Side-chain changes in a minibinder against a DNA polymerase V subunit

Our target is the autoproteolytic subunit of the error-prone translesion DNA polymerase V from Hymenobacter, or possibly one domain of it. The site we are looking at is a set of strands and their neighbouring loops, with a mixture of aromatic, aliphatic and acidic side chains.

Here is the target sequence: MREFVVVSVLRQPVWLPFIQSLVPAGFPSPAQDHESAALDLNALLLPHPDATYLIRAYGDSMMGGEDGIRSGSLLAVDCTLEPRSNDVVIASLDGMDYTLKRLIQRPDQSWWLVPDNPTYPAIPIDTPDVFTVWGVVTHIVNETRPGKLGQYVRAR

And here is the starting design, a minibinder of 76 residues: SMLEKNRALIEAGMIAMPKKAKGNKYLIEQLKKNIRGAEDKARTPEEKDFLELLRQAKRRYEKAYREAEREERAAQ

Folding the sequences together gives this model.
């Protein structure tokens, strides 16, 4: 089953307006011009921008976890991070198929790929010499209206 | 096809390679493991093409590693 699709390759800054604070109603505000801020999306989201990619999650294998990943979530994936226990990763057990799962080291020191949705099976990592991590998910963006994130994918 | 997403991942990795030698070296080591697994498993022509894409990616990262290493030495 498809668990994700590659949405874009980050090659260019993506500048977004950034509102640093909201002043509650009734609170006095300075009469000065509002400082207009723009943030490079890469700089905001990515501690290692050199090899970070945007990938869209598909299906429900990661639903129910504390990170809030669901079908259609936009994931920032850093390919230069060495994974740690509890990281969400795109990884391969056999060098051919890639999967989106949580990497877990259990108390007996064994390593597992664990879907955040418990109705899907956890998979032990039995052959560590061929196990690979393509990247570590560092950021998750969820749509409040379905389909809107597609407008941010650059055409190639 | 299932291999289309896998190819997209590998192709994406060749477009925006790390600027630092350390990052490229890490990816080379990941690709070595990836290639080992794919060599053991690839049977169909489509799967063998994917294996060759992995080898191409590794060569690209090795070139990027050498370039980054030279630049880092020149900056010292």
């Amino acid at each position: 089953m498809r668990e994700f699709v590659v949405v874009s390759v980050l090659r260019q800054p993506v500048w977004l307006p950034f509102i640093q604070s909201l002043v509650p109603a009734g609170f006095p505000s300075p009469a000065q011009d509002h400082e207009s801020a723009a943030l490079d999306l890469n700089a905001l989201l990515l501690p290692h921008p050199d090899a970070t990619y945007l990938i869209r999650a598909y299906g429900d294998s990661m639903m129910g976890g504390e990170d809030g990943i669901r079908s259609g979530s936009l994931l920032a994936v850093d390919c230069t991070l060495e994974p740690r226990s509890n990281d969400v990763v795109i990884a391969s057990l056999d060098g051919m198929d890639y999967t989106l799962k949580r990497l877990i080291q259990r108390p007996d020191q064994s390593w597992w790929l664990v879907p955040d949705n418990p109705t899907y099976p956890a998979i032990p990592i039995d052959t560590p010499d061929v196990f690979t991590v393509w990247g570590v998910v560092t950021h998750i963006v969820n749509e409040t209206r379905p389909g809107k994130l597609g407008q941010y994918v650059r055409a190639r | 096809s299932m291999l289309e997403k896998n190819r997209a991942l590998i192709e994406a990795g060749m477009i925006a390679m790390p600027k630092k030698a350390k990052g490229n070296k890490y990816l080379i080591e990941q690709l070595k493991k990836n290639i080992r697994g794919a060599e053991d498993k690839a049977r169909t022509p489509e799967e063998k093409d994917f294996l060759e894409l992995l080898r191409q990616a590794k060569r690209r990262y090795e070139k990027a590693y050498r370039e980054a290493e030279r630049e880092e030495r020149a900056a010292q």

Every structure here is a model, and every verdict on binding is a prediction computed from the modelled interface, with nothing measured.

At the start, the binder's first helix lies against Phe4, Tyr53, Tyr98 and Trp134 of the target. Its second helix runs from the target loop around Cys79 to the one around Met96, and its third helix also reaches that methionine. We compare each design with the parent, meaning the best design so far, and mutations carry forward only when a design becomes the new parent. Mutated positions always belong to the binder.

Design 1. Lys5→Asn is predicted to boost binding. In the first helix, the lysine rests against target Phe4 and hydrogen-bonds to the backbone of target Tyr98. Asparagine stays against Phe4 and bonds to that residue's backbone instead, so a short amide may suit this nearby strand. This design becomes the parent.

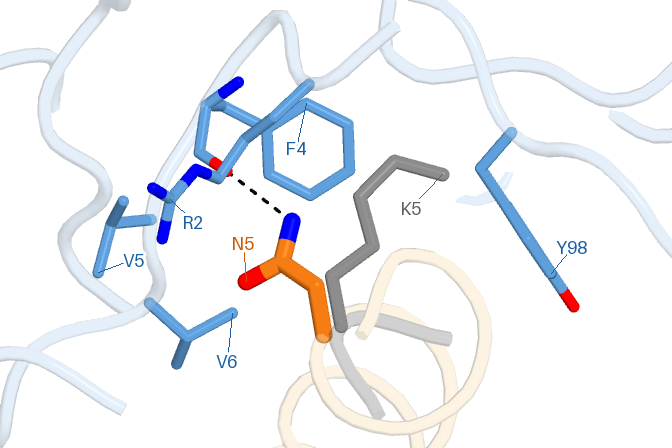
Lys5→Asn beside target Phe4, Val6 and Tyr98, with the old side chain in gray, the new one in orange and target residues in blue. In every panel, a dashed line is a polar contact in that particular model; the description keeps to bonds found in a majority of the models.

Design 2. Asn5→Asp + Ala16→Ser + Phe50→Leu gives a much poorer predicted binder. In the parent, Asn5 bonds to target Phe4, Ala16 skims the surface around target Ala51, and Phe50 lies against target Met96 and Tyr98. The variant cannot be placed reliably on the target, and we cannot divide the blame among the three mutations.

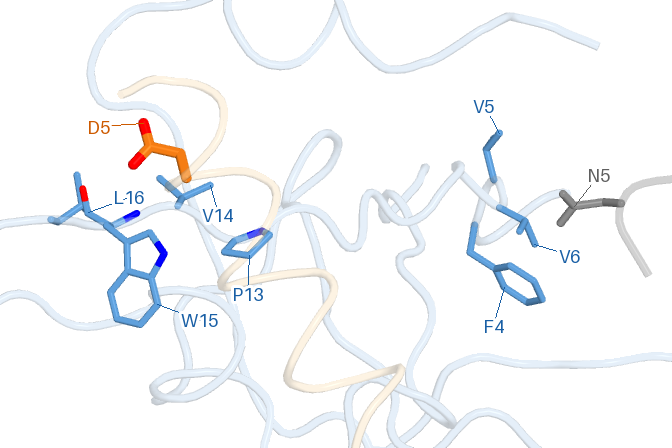
Asn5→Asp laid onto the parent's pose, near target Phe4, Val5 and Val6.

Design 3. Phe50→Asp is predicted to be severely damaging. The third helix gives up the ring that meets target Met96 and Tyr98, and the model finds no convincing bound arrangement. A small, charged carboxylate is probably a poor partner for those largely nonpolar side chains.

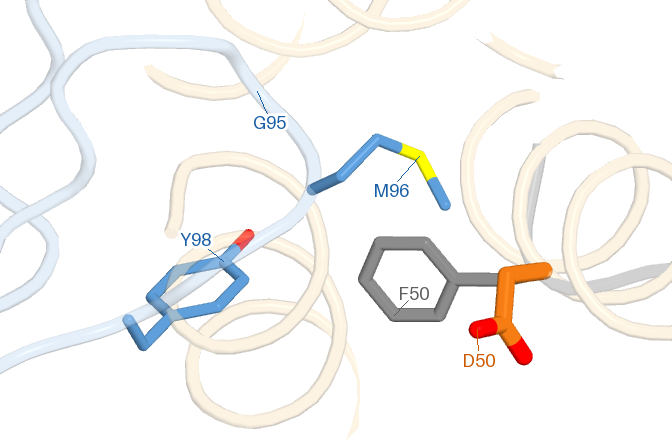
Phe50→Asp superimposed on the parent's pose, with target Gly95, Met96 and Tyr98.

Design 4. Asn5→Glu is predicted to be tolerated, with little change either way. The contacts slide along the target strand from Phe4 to Val5 and the backbone of Val6. One backbone hydrogen bond seems to substitute for another, and a negative charge is apparently acceptable here. The parent keeps Asn5.

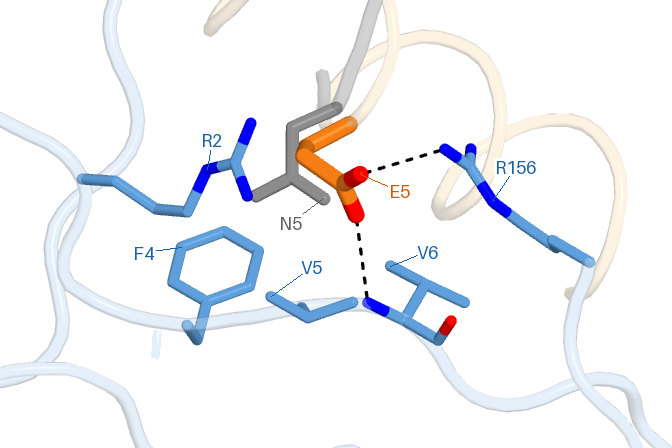
Asn5→Glu alongside target Phe4, Val5 and Val6.

Design 5. Gln30→Phe is predicted to diminish binding sharply. From the second helix, glutamine hydrogen-bonds to the backbone of target Val133. A phenyl ring cannot make that bond and needs more room, either of which could matter, but we have no trustworthy model of this complex to inspect.

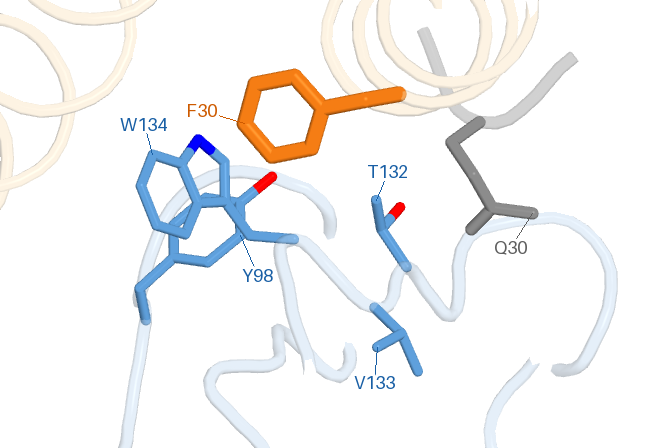
Gln30→Phe with target Thr132, Val133 and Trp134.

Design 6. Asp40→Arg is predicted to be advantageous. The aspartate, on the second helix, has no lasting contact with the target. Arginine forms a salt bridge with target Asp129 and leans on Val130 next to it, while binder Arg36 also gains contact with Asp129. A long, positive side chain plausibly suits this acidic loop, and Arg40 carries forward.

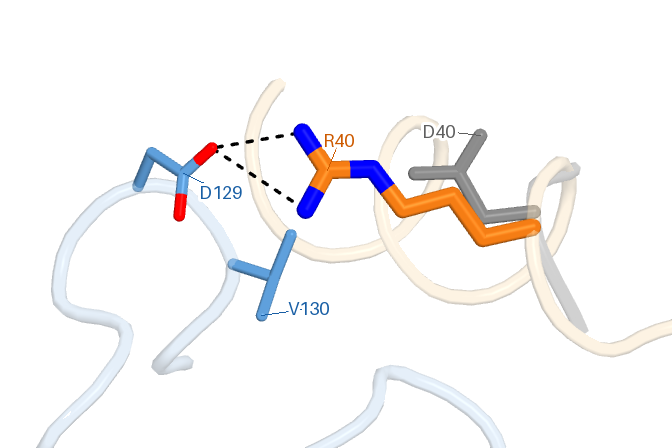
Asp40→Arg opposite target Asp129 and Val130.

Design 7. Lys33→Ile leaves predicted binding about where it was. This second-helix lysine spans target Asp129, Val130 and Phe131, whereas isoleucine reaches only Val130. Elsewhere, binder Leu9 and Ala12 lose backbone hydrogen bonds, and binder Tyr26 gains a bond to the target. The lysine's wider reach appears dispensable, though it stays in the parent.

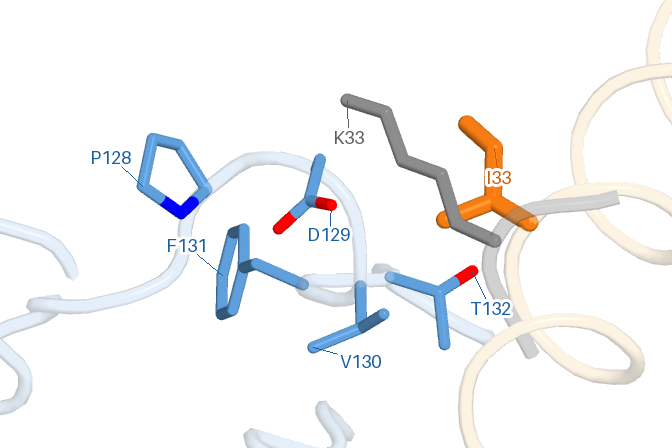
Lys33→Ile next to target Asp129, Val130 and Phe131.

Design 8. Gly13→Leu makes a better predicted binder. Glycine in the first helix only grazes target Tyr53, while leucine nestles among target Tyr53, Cys79 and Trp134. The likely benefit is that it fills a hydrophobic space, and leucine also favors a helix more than glycine does. Leu13 joins Asn5 and Arg40 in the parent.

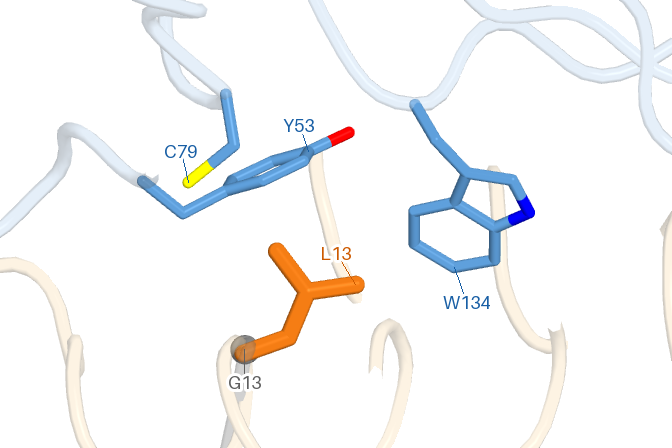
Gly13→Leu with target Tyr53, Cys79 and Trp134.

Design 9. Leu31→Pro is predicted to be highly damaging. Leucine touches target Trp134, and proline loses that contact. Binder Leu27 also parts from target Cys79, and new contacts elsewhere evidently fail to compensate. Proline lacks the backbone hydrogen that a helix relies on, so it may distort the second helix as well.

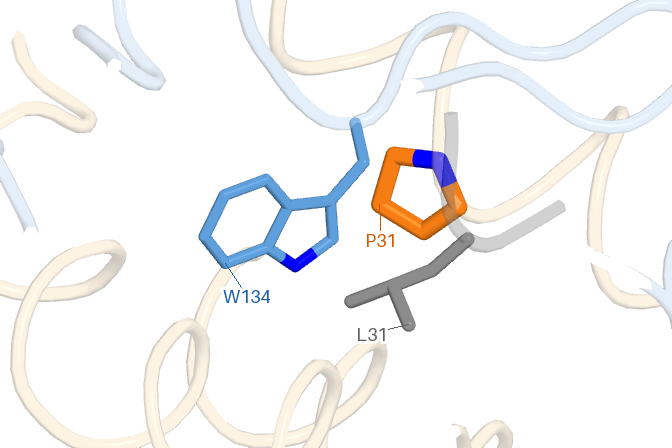
Leu31→Pro beside target Trp134.

Design 10. With Tyr26→Ala, we get a far poorer predicted binder. Tyrosine reaches from the second helix to target Glu82, but alanine makes no stable contact, and binder Leu27 again loses target Cys79. This end of the helix seems to need a large side chain to meet the target loop.

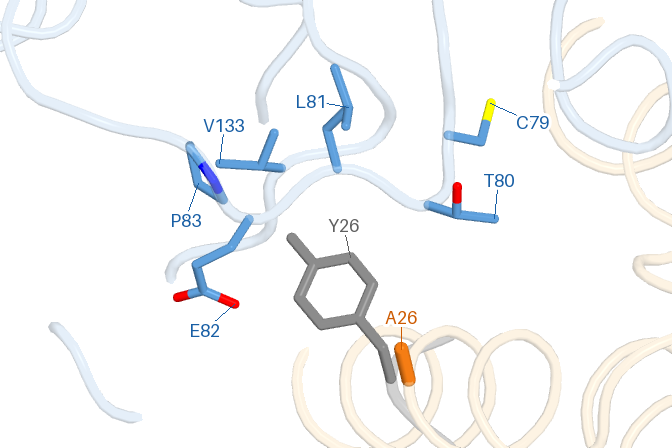
Tyr26→Ala by the target loop from Cys79 to Pro83.

Design 11. Asn34→Asp is predicted to diminish binding greatly. This second-helix asparagine hydrogen-bonds to the target's Gly95 backbone, Tyr98 and Trp134. Aspartate keeps the latter two bonds and adds one to target Thr132, but loses the bond to Gly95. Why might that be so costly? An amide can donate a hydrogen bond where a carboxylate cannot, and partly burying a charge may add a penalty.

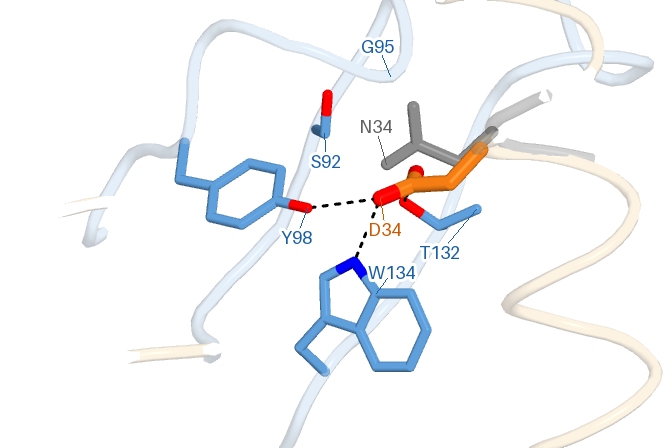
Asn34→Asp among target Gly95, Tyr98, Thr132 and Trp134.

Design 12. Lys33→Phe is predicted to be very damaging. In the current parent, lysine touches target Val130. The ring keeps that contact and adds target Asp129, while binder Pro18 loses target Thr80. These contacts do not explain so large a drop, although the earlier tolerance of isoleucine points to the ring's bulk or shape more than to the lost charge.

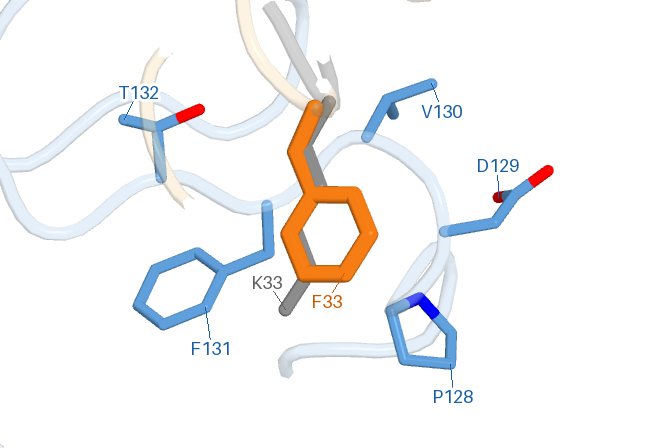
Lys33→Phe near target Asp129, Val130 and Phe131.

Design 13. Leu27→Arg yields a poorer predicted binder. Leucine, on the second helix, sits against target Cys79 and Trp134. Arginine stays against Trp134 and hydrogen-bonds to the target backbone at Cys79, Val133 and Trp134, while the backbone of binder Ala16 gains a bond to target Tyr53. The new contacts look attractive and do not account for the decline.

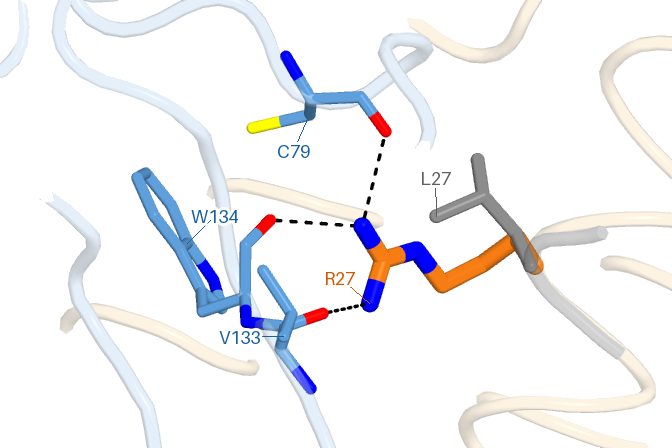
Leu27→Arg with target Cys79, Val133 and Trp134.

Design 14. Ala38→Ile is predicted to diminish binding steeply. From the second helix, alanine just brushes the target loop from Asp94 to Met96. Isoleucine presses against Gly95 and Met96 in that loop, but binder Phe50 loses Met96 and binder Pro18 loses target Thr80. The branched side chain may be wedging the surfaces apart.

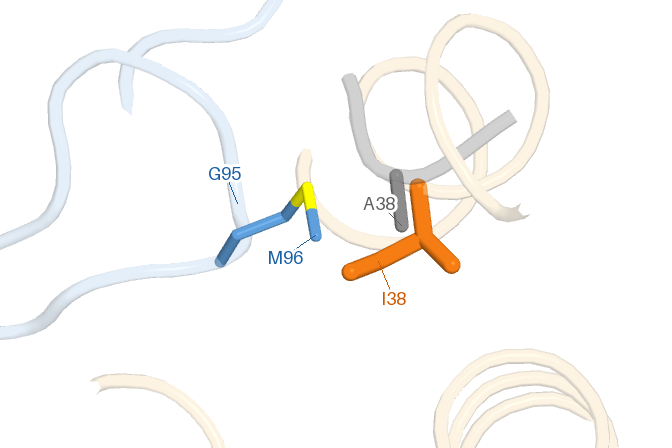
Ala38→Ile beside target Gly95 and Met96.

Design 15. Lys19→Thr + Tyr26→His + Phe50→Asn is a much poorer predicted binder. In the binder's loop, Thr19 turns a glancing contact with target Asp50 into a closer one with a backbone hydrogen bond. His26 bonds to target Glu82, where tyrosine rested, and touches target Thr80. Asn50 loses the ring's contact with target Met96. That loss is a reasonable suspect given design 3, but the mutations are not separated here.

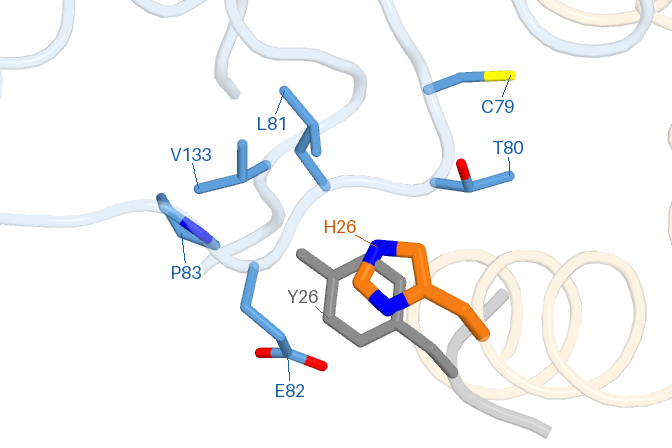
Tyr26→His near target Thr80, Leu81 and Glu82.

Design 16. Leu13→Phe is predicted to be damaging. Like leucine, the ring meets target Cys79 and Trp134, but its link to target Tyr53 is a backbone hydrogen bond in place of close packing. The space may fit leucine better than a larger, flat ring.

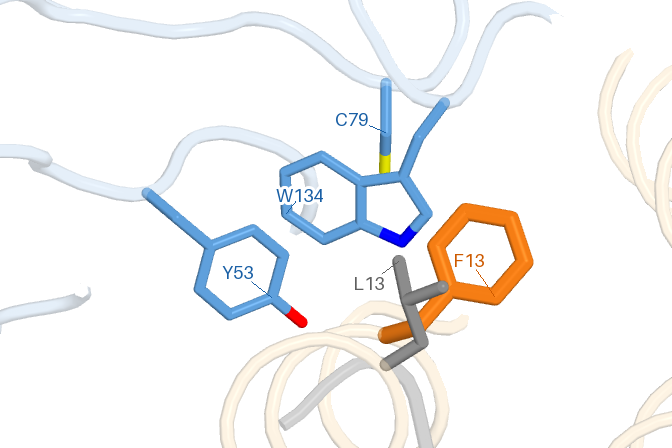
Leu13→Phe among target Tyr53, Cys79 and Trp134.

Design 17. Tyr26→Leu is predicted to diminish binding. Contact with the target shifts from Glu82 to Thr80. The penalty is smaller than it was for alanine, which suggests that a medium-sized hydrophobic side chain does part of the tyrosine's job.

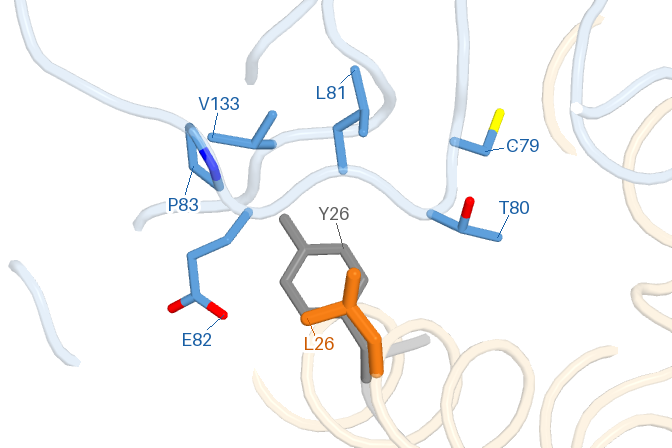
Tyr26→Leu alongside target Thr80, Leu81 and Glu82.

Design 18. Leu3→Asp + Ala16→Gly + Leu27→Arg is predicted to boost binding. Near the binder's N-terminus, Asp3 gives up leucine's faint contact with target Met96. In the loop, Gly16 trades alanine's contact with target Ala51 for a backbone hydrogen bond to target Tyr53. Arg27 makes the same bonds to the target backbone as in design 13. Meanwhile, binder Asn6 gains hydrogen bonds to target Asp97 and Tyr98, and binder Ile10 meets that tyrosine. Since Arg27 alone was unfavorable, one or both companions must matter, perhaps by letting the binder settle differently. All three carry forward.

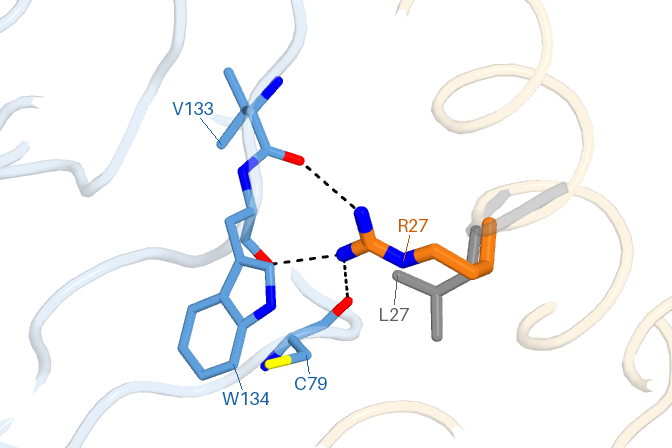
Leu27→Arg facing target Cys79, Val133 and Trp134.

Design 19. Met17→Leu is predicted to be tolerated, with no clear gain. The loop methionine only skims target Asp50, and leucine has no persistent partner. Binder Gly16 loses its bond to target Tyr53 at no evident cost, which cautions us against crediting that bond for the previous result. The parent keeps Met17.

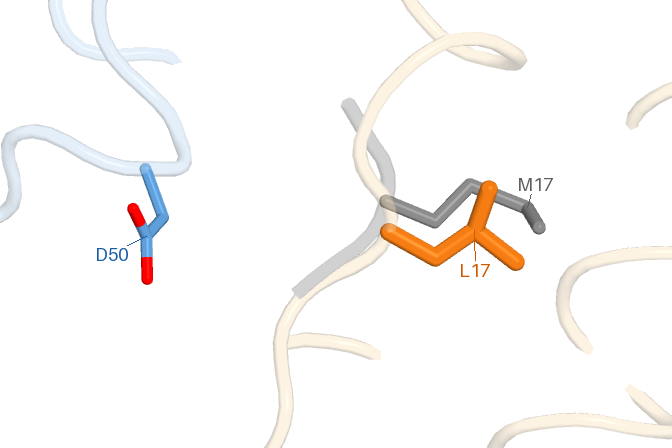
Met17→Leu near target Asp50.

The best of the series is therefore design 18, a far better predicted binder than the start, with a confidently modelled interface. It carries Leu3→Asp + Lys5→Asn + Gly13→Leu + Ala16→Gly + Leu27→Arg + Asp40→Arg.

Here is its sequence: SMDENNRALIEALMIGMPKKAKGNKYRIEQLKKNIRGAERKARTPEEKDFLELLRQAKRRYEKAYREAEREERAAQ

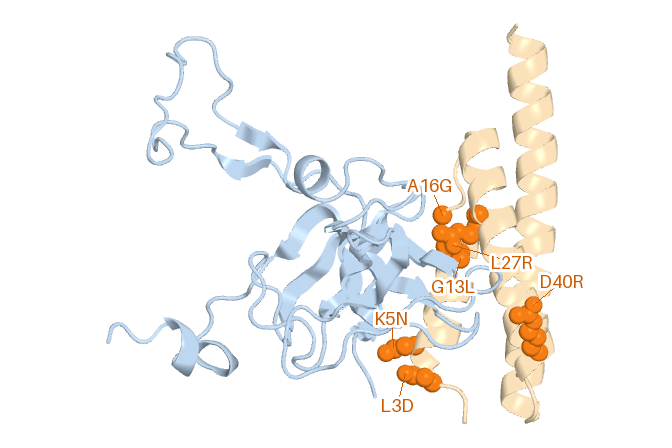
The whole final complex, with the target in pale blue, the binder in pale orange and the side chains that differ from the start as orange spheres.

So what does this target want from a binder? The predictions favor hydrophobic and aromatic side chains of well-matched size: leucines at binder positions 13 and 31 near target Trp134, tyrosine at 26 against the target's Glu82 loop, and phenylalanine at 50 against target Met96. They also favor polar groups that can bond to the target backbone, notably binder Gln30 and Asn34, with asparagine or glutamate at position 5, and an arginine at 40 facing target Asp129. Arginine at 27 is favored only in the company of binder Asp3 and Gly16.

In the binder, the predictions argue against aspartate at 34 or 50, proline at 31, phenylalanine at 13, 30 or 33, a smaller side chain at 26, and a bulky, branched replacement for Ala38. Several of those mutations add contacts and still lower predicted binding, so size and chemical fit appear to matter more than simply touching more of the target.